# Substitutions in a nanobody against a VgrG3-like spike protein

The target is the type VI secretion system spike protein VgrG3-like C-terminal domain-containing protein from Noviherbaspirillum sp. Root189.

Target sequence: MSYGSYQLASRKGSVAKFLAGEGAKWAYEFKGLDPTVAGGQFTKKWKEIAARSPIEFDDAQHQFIQRTHYAPVIAAVKKRTGLELSEHSNAVKDVVWSTAVQHGGAQHIIAAGVRSVSLKASDPQFDHALINAIYRSRSNYVAGLKNMSPVRKNREIARYRKERMDALKALNGD

Starting nanobody, numbered sequentially along the chain: QVQLVESGGGLVQAGGSLRLSCAASGSTISLYRTGWYRQAPGKQRELVAAIAGGSPPTYADSVKGRFTLSRDNAKNTVYLQMNSLKPEDTAVYYCNVRSDGSYWGQGTQVTVSS

All structures here are models, and the binding outcomes drawn from them are predictions rather than measurements.

1. S27D in CDR1 with S99A in CDR3 is a large predicted loss for binding. In the starting nanobody, Ser27 only grazes target Asp94, and Ser99 makes a backbone hydrogen bond to target His62. The mutant cannot be placed reliably on the target, and neither substitution can be blamed alone. The starting sequence remains the working design.

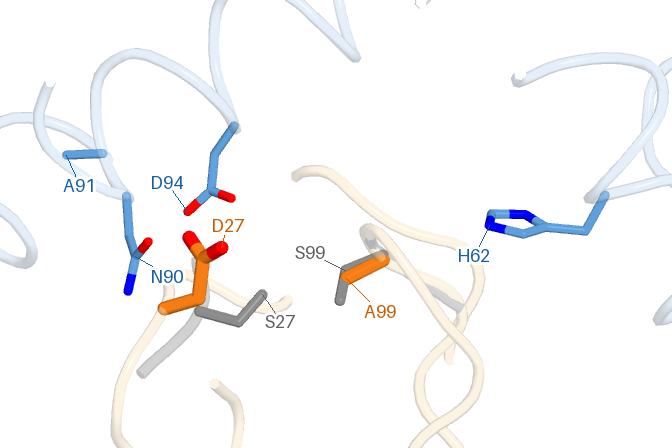
S27D and S99A are laid onto the earlier pose near target His62, Asn90, Ala91 and Asp94, with old side chains gray, new ones orange and target residues blue. Each close-up shows one of several predicted models, with close polar atoms joined by dashes; the text follows the consensus of the predictions, so the two can differ.

2. Grafting T28I and L31I onto CDR1 of the working design is predicted to loosen its grip greatly. Binder Thr28 hydrogen-bonds to target Asp94, while binder Leu31 nestles among target Asp94, Val95, Ser98 and Glu163. The mutant has no dependable pose and is dropped. Isoleucine may fit poorly at either position, or at both.

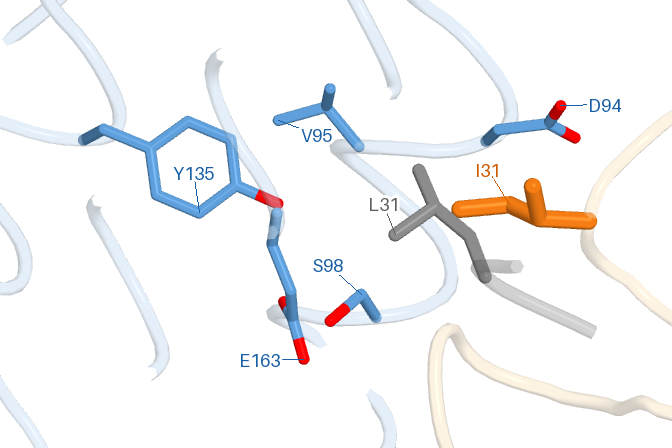
L31I is shown with target Asp94, Val95, Ser98, Tyr135 and Glu163.

3. Within the binder's CDR3, R98F sharply decreases predicted affinity. Arg98 lies against target His62 and forms salt bridges with target Asp58 and Asp59. Phenylalanine has no charge to offer this acidic patch, which probably explains why no convincing complex emerges. Arginine stays.

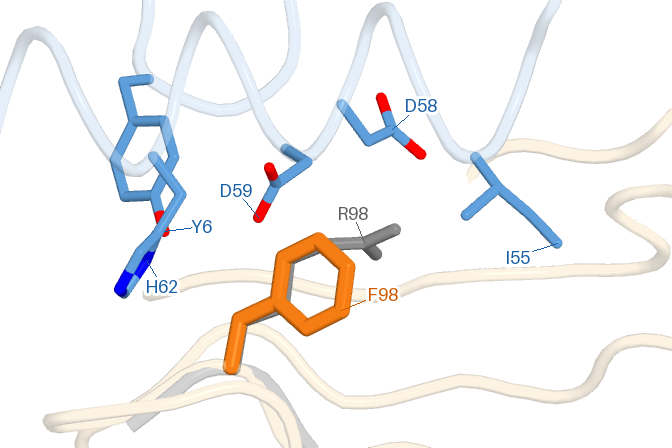
R98F is shown with target Tyr6, Ile55, Asp58, Asp59 and His62.

4. Relative to the working design, T28F strongly disfavors complex formation in the model. Phe28 keeps the backbone hydrogen bond to target Asp94 and reaches target Ala167, but lacks threonine's hydroxyl bond. Although binder Ser27 gains a bond to Asp94, binder Ser30 and Asn73 lose theirs to target Asp166, and binder Leu31 leaves target Val95. The ring appears to displace its neighbors, and it is not kept.

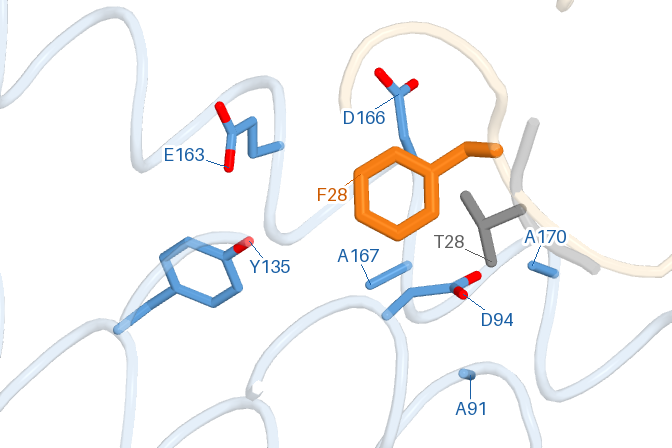
T28F is shown among target residues including Asp94, Asp166 and Ala167.

5. S30A in CDR1 amounts to a large loss for computed binding. Ser30 hydrogen-bonds to target Asp166, whereas alanine merely brushes it. The missing hydroxyl, a good partner for a carboxylate, is a plausible cause, although that bond may not explain the whole effect. Serine is retained.

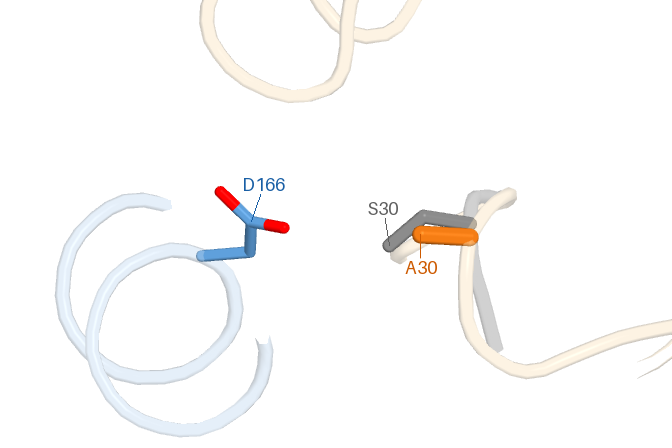
S30A is shown beside target Asp166.

6. Introducing T58N in CDR2 and S99G in CDR3 loosens the working design's modeled grip. Binder position 58 has no lasting target contact with either side chain, and Gly99 preserves the backbone hydrogen bond to target His62. Framework Asn73 loses its hold on target Asp166, but nothing at the substituted sites explains the decline. The pair is set aside.

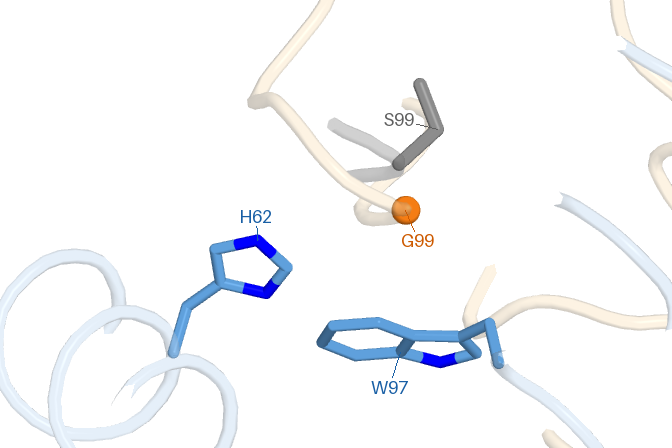
S99G is shown with target His62 and Trp97.

7. Within CDR1, L31M and R33H together leave predicted affinity about the same. Met31 touches the same target residues as leucine, as suits a similarly sized hydrophobic side chain. His33 keeps the hydrogen bond to target Ser5 and adds contact with target Tyr6. Elsewhere, binder Arg98 gains a bond to the backbone of target Ile55, binder Ser30 and Asn73 lose theirs to target Asp166, and binder Lys64 approaches the like-charged target Lys47. These shifts may cancel, and the working design is unchanged.

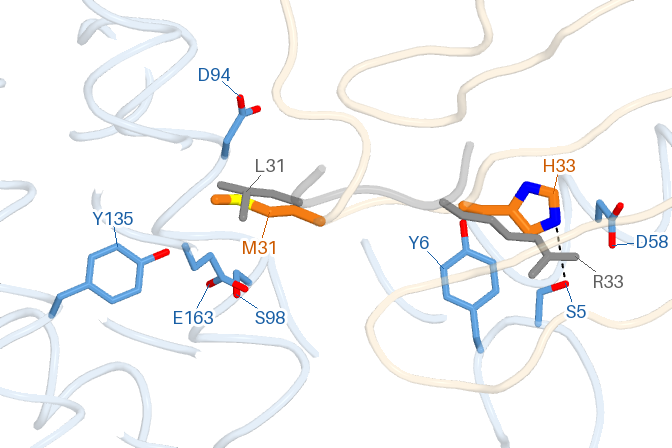
L31M and R33H are shown with target residues including Ser5, Tyr6, Asp94, Ser98 and Glu163.

8. Compared with the working design, R33H alone is predicted to disfavor complex formation. Histidine again contacts target Ser5 and Tyr6, but binder Arg98 now loses its salt bridge to target Asp58. That loss may outweigh the added aromatic contact, and the comparison suggests that Met31 compensates in the previous mutant. The binder keeps Arg33.

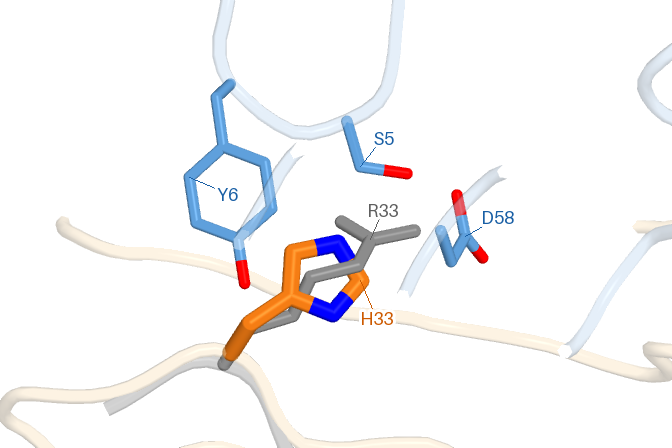
R33H is shown with target Ser5, Tyr6 and Asp58.

9. G101D in CDR3 is, by prediction, a large loss for binding. Glycine and aspartate both only skim target His62, so the contacts do not explain the result. The loop may need glycine's backbone freedom, or extra negative charge may be unwelcome near an acidic surface. Glycine stays.

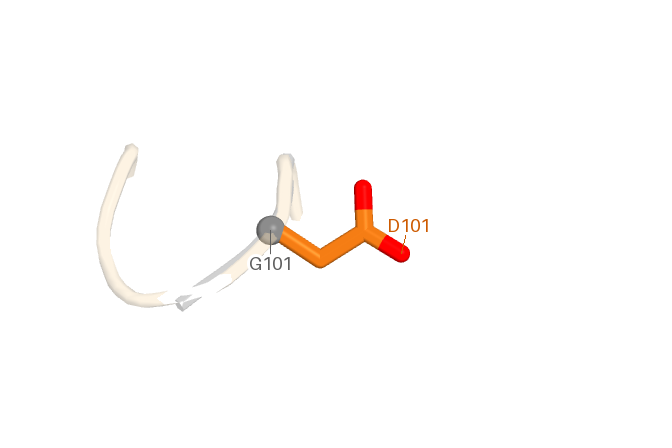
G101D is shown with no target residue close enough to be drawn.

10. Grafting Y32L onto CDR1 of the working design improves its predicted grip. Leu32 gives up tyrosine's hydrogen bond to target Asp94 but still rests against that residue and target Trp97. Binder Asp100 gains contact with target Tyr70 and a salt bridge to target Lys93, suggesting that the smaller side chain lets CDR3 settle closer. The gain comes even though binder Thr28 loses its side-chain bond and packing with Asp94, and binder Asn73 its bond to target Asp166. This mutant becomes the working design.

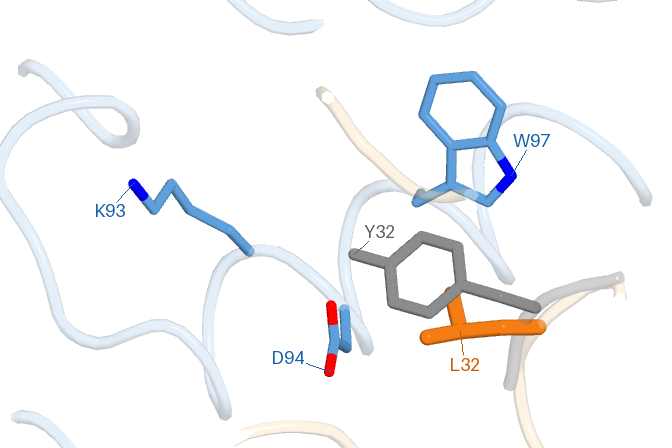
Y32L is shown with target Lys93, Asp94 and Trp97.

11. Within the binder's CDR2, A52I does not appreciably alter computed affinity. Alanine has no persistent contact with the target, while isoleucine reaches target Tyr6. This extra contact seems to contribute little, and the substitution is not carried forward.

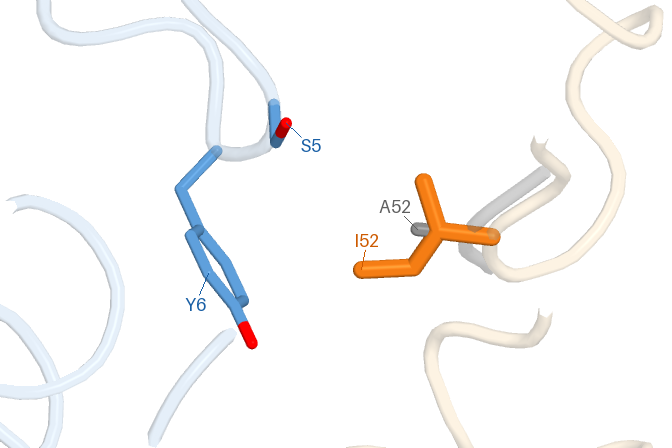
A52I is shown with target Ser5 and Tyr6.

12. Relative to the working design, T28S is expected to disfavor complex formation. Thr28 now makes a backbone hydrogen bond to target Asp94 and sits against target Asp166 and Ala167, of which serine retains only the Asp166 contact. Binder Ser27 and Ser99 gain bonds to Asp94, but binder Gly26 loses its backbone bond to target Asn90. Threonine, whose methyl group probably helps seat the loop, is kept.

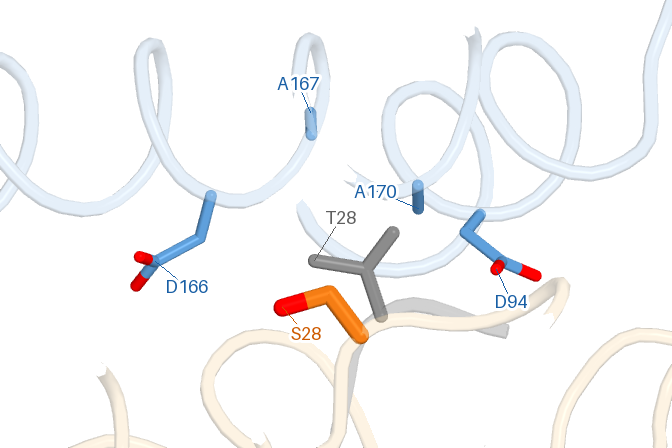
T28S is shown with target Asp94, Asp166, Ala167 and Ala170.

13. S99W with D100I in CDR3 is a major loss for modeled binding. Trp99 keeps the backbone bond to target His62, lies against target Asn90, Lys93 and Trp97, and hydrogen-bonds to target Asp94, where binder Thr28 also regains contacts. Ile100 still touches target Tyr70 but loses the backbone bond to target Gln66 and the salt bridge to Lys93. Those losses or tryptophan's bulk could be responsible, so added contact is no guarantee of improvement. Neither substitution is adopted.

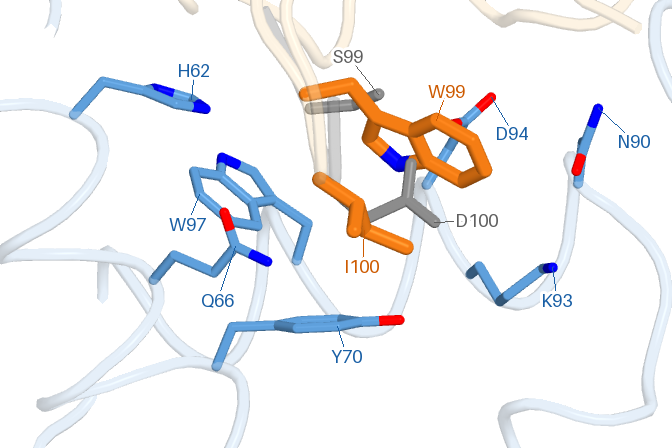
S99W and D100I are shown with target His62, Gln66, Tyr70, Asn90, Lys93, Asp94 and Trp97.

14. Placing L31K in the working design greatly loosens its predicted grip. Lysine forms a salt bridge with target Glu163, but abandons leucine's contacts with target Asp94 and Val95 and comes near the positive target Arg159. Binder Gly26 and Ser30 also lose their hydrogen bonds, while binder Ser27 and Ser55 pick up target Asp94 and Gln7, respectively. The site seems to prefer hydrophobic packing to a charge pair, consistent with its apparent tolerance of methionine. Leucine stays.

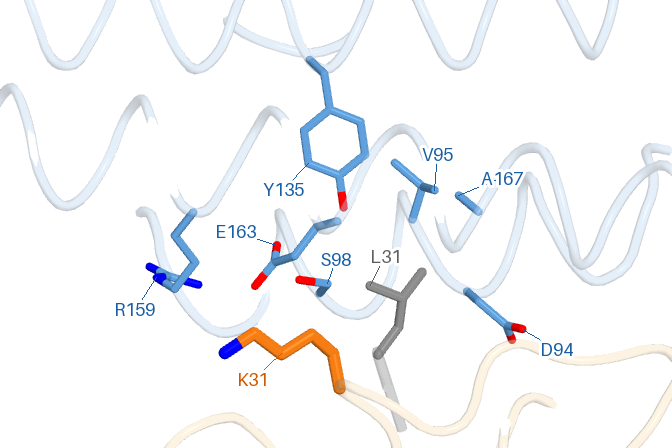
L31K is shown among target residues including Asp94, Val95, Ser98, Arg159 and Glu163.

15. Within CDR1, S27G markedly decreases the binder's expected affinity. Serine makes only glancing contact with target Asp94 and Ala170, and glycine with Asp94 alone, which hardly accounts for so large an effect. Glycine may make this part of the loop too flexible. The substitution is discarded.

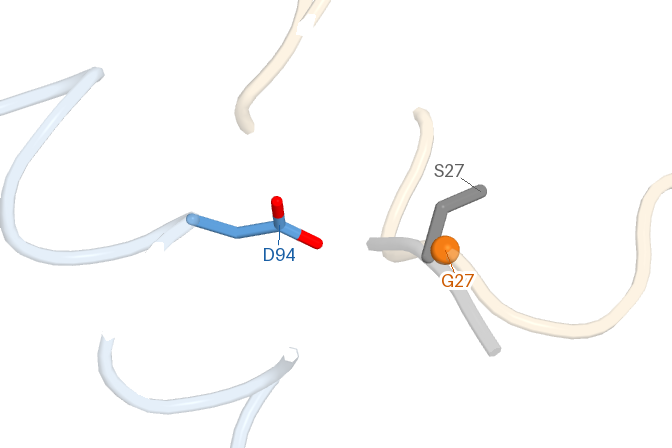
S27G is shown beside target Asp94.

16. Relative to the working design, S99G and D100P in CDR3 favor complex formation in the model. The backbone hydrogen bonds to target His62 and Gln66 both survive. Pro100 forfeits the salt bridge to target Lys93 but fits against target Tyr70, Lys93, Asp94 and Trp97. Glycine may permit a turn that proline then stiffens, although neither is tested alone and the credit belongs to the pair. Both enter the working design.

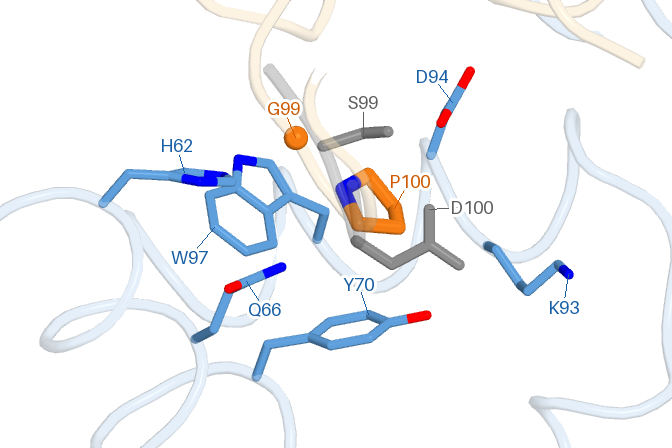
S99G and D100P are shown with target His62, Gln66, Tyr70, Lys93, Asp94 and Trp97.

17. L32I in CDR1 is essentially neutral for predicted binding. Isoleucine meets target Asp94 and Trp97 as leucine does, although binder Gly26 loses its backbone bond to target Asn90. Either aliphatic shape appears to suit the site, and leucine is retained.

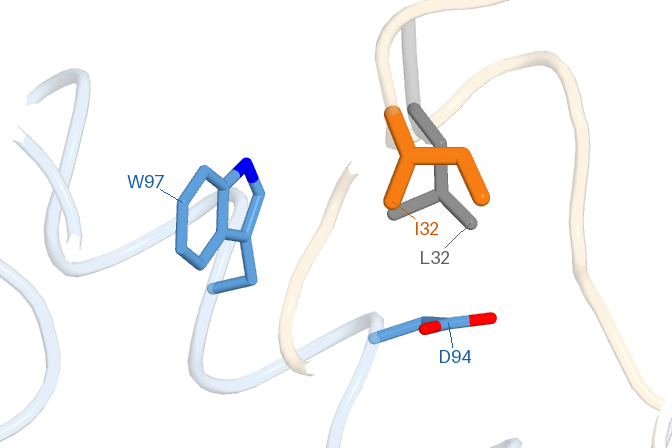
L32I is shown with target Asp94 and Trp97.

18. Grafting T28Y onto the working design severely loosens its computed grip. Tyrosine keeps contact with target Asp166 but trades target Ala167 for Lys169 and Ala170, and loses the backbone bond to target Asp94. Binder Ser27 gains a bond to Asp94, while binder Gly26 parts from target Asn90 and binder Leu31 from target Glu163. As with phenylalanine, the ring seems too large for this position, and threonine stays.

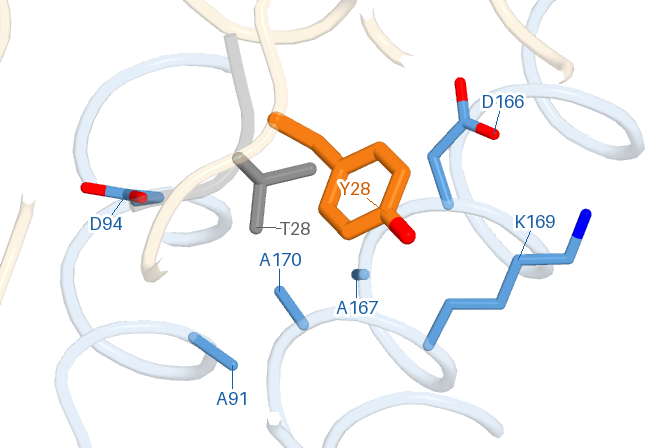
T28Y is shown with target Ala91, Asp94, Asp166, Ala167, Lys169 and Ala170.

The best design overall carries Y32L, S99G and D100P. Its interface is modeled with confidence, and it is predicted to bind far better than the starting nanobody.

Final sequence: QVQLVESGGGLVQAGGSLRLSCAASGSTISLLRTGWYRQAPGKQRELVAAIAGGSPPTYADSVKGRFTLSRDNAKNTVYLQMNSLKPEDTAVYYCNVRGPGSYWGQGTQVTVSS

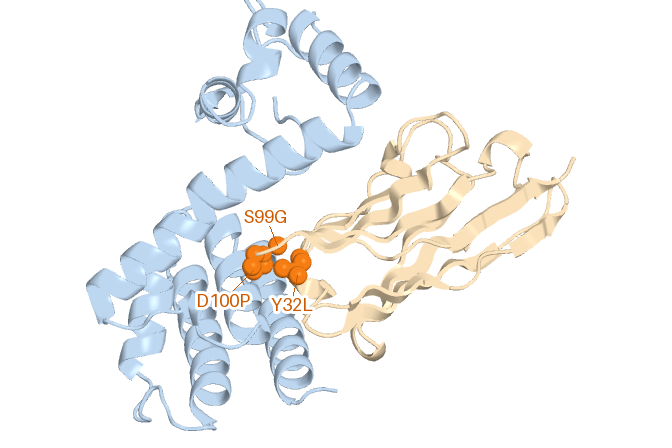
The whole final complex is shown with the target pale blue, the binder pale orange and the side chains that differ from the start as orange spheres.

Against this target, the predictions favor an interface carried mainly by CDR1 and CDR3. In CDR1, they favor a compact threonine at 28 between target Asp94 and Asp166, and serines at 27 and 30. Position 31 is best served by a hydrophobic residue such as leucine beside target Val95, and position 32 by leucine or isoleucine against target Trp97. Arginine is preferred at 33, where in the final model it reaches target Ser5 and Asp58.

In CDR3, the predictions favor a positive Arg98 facing target Asp58 and Asp59, followed by Gly99, Pro100 and Gly101. This stretch maintains backbone bonds to target His62 and Gln66 and sets the proline against target Tyr70 and Trp97. The binder's framework residues Tyr37, Arg45 and Trp104 also gather around target Ile55, although no mutant tests them.

The predictions argue against aromatic rings at binder positions 28 and 98, lysine at 31, aspartate at 101, and tryptophan at 99 combined with isoleucine at 100. They also disfavor trimming the small polar side chains at 27, 28 and 30.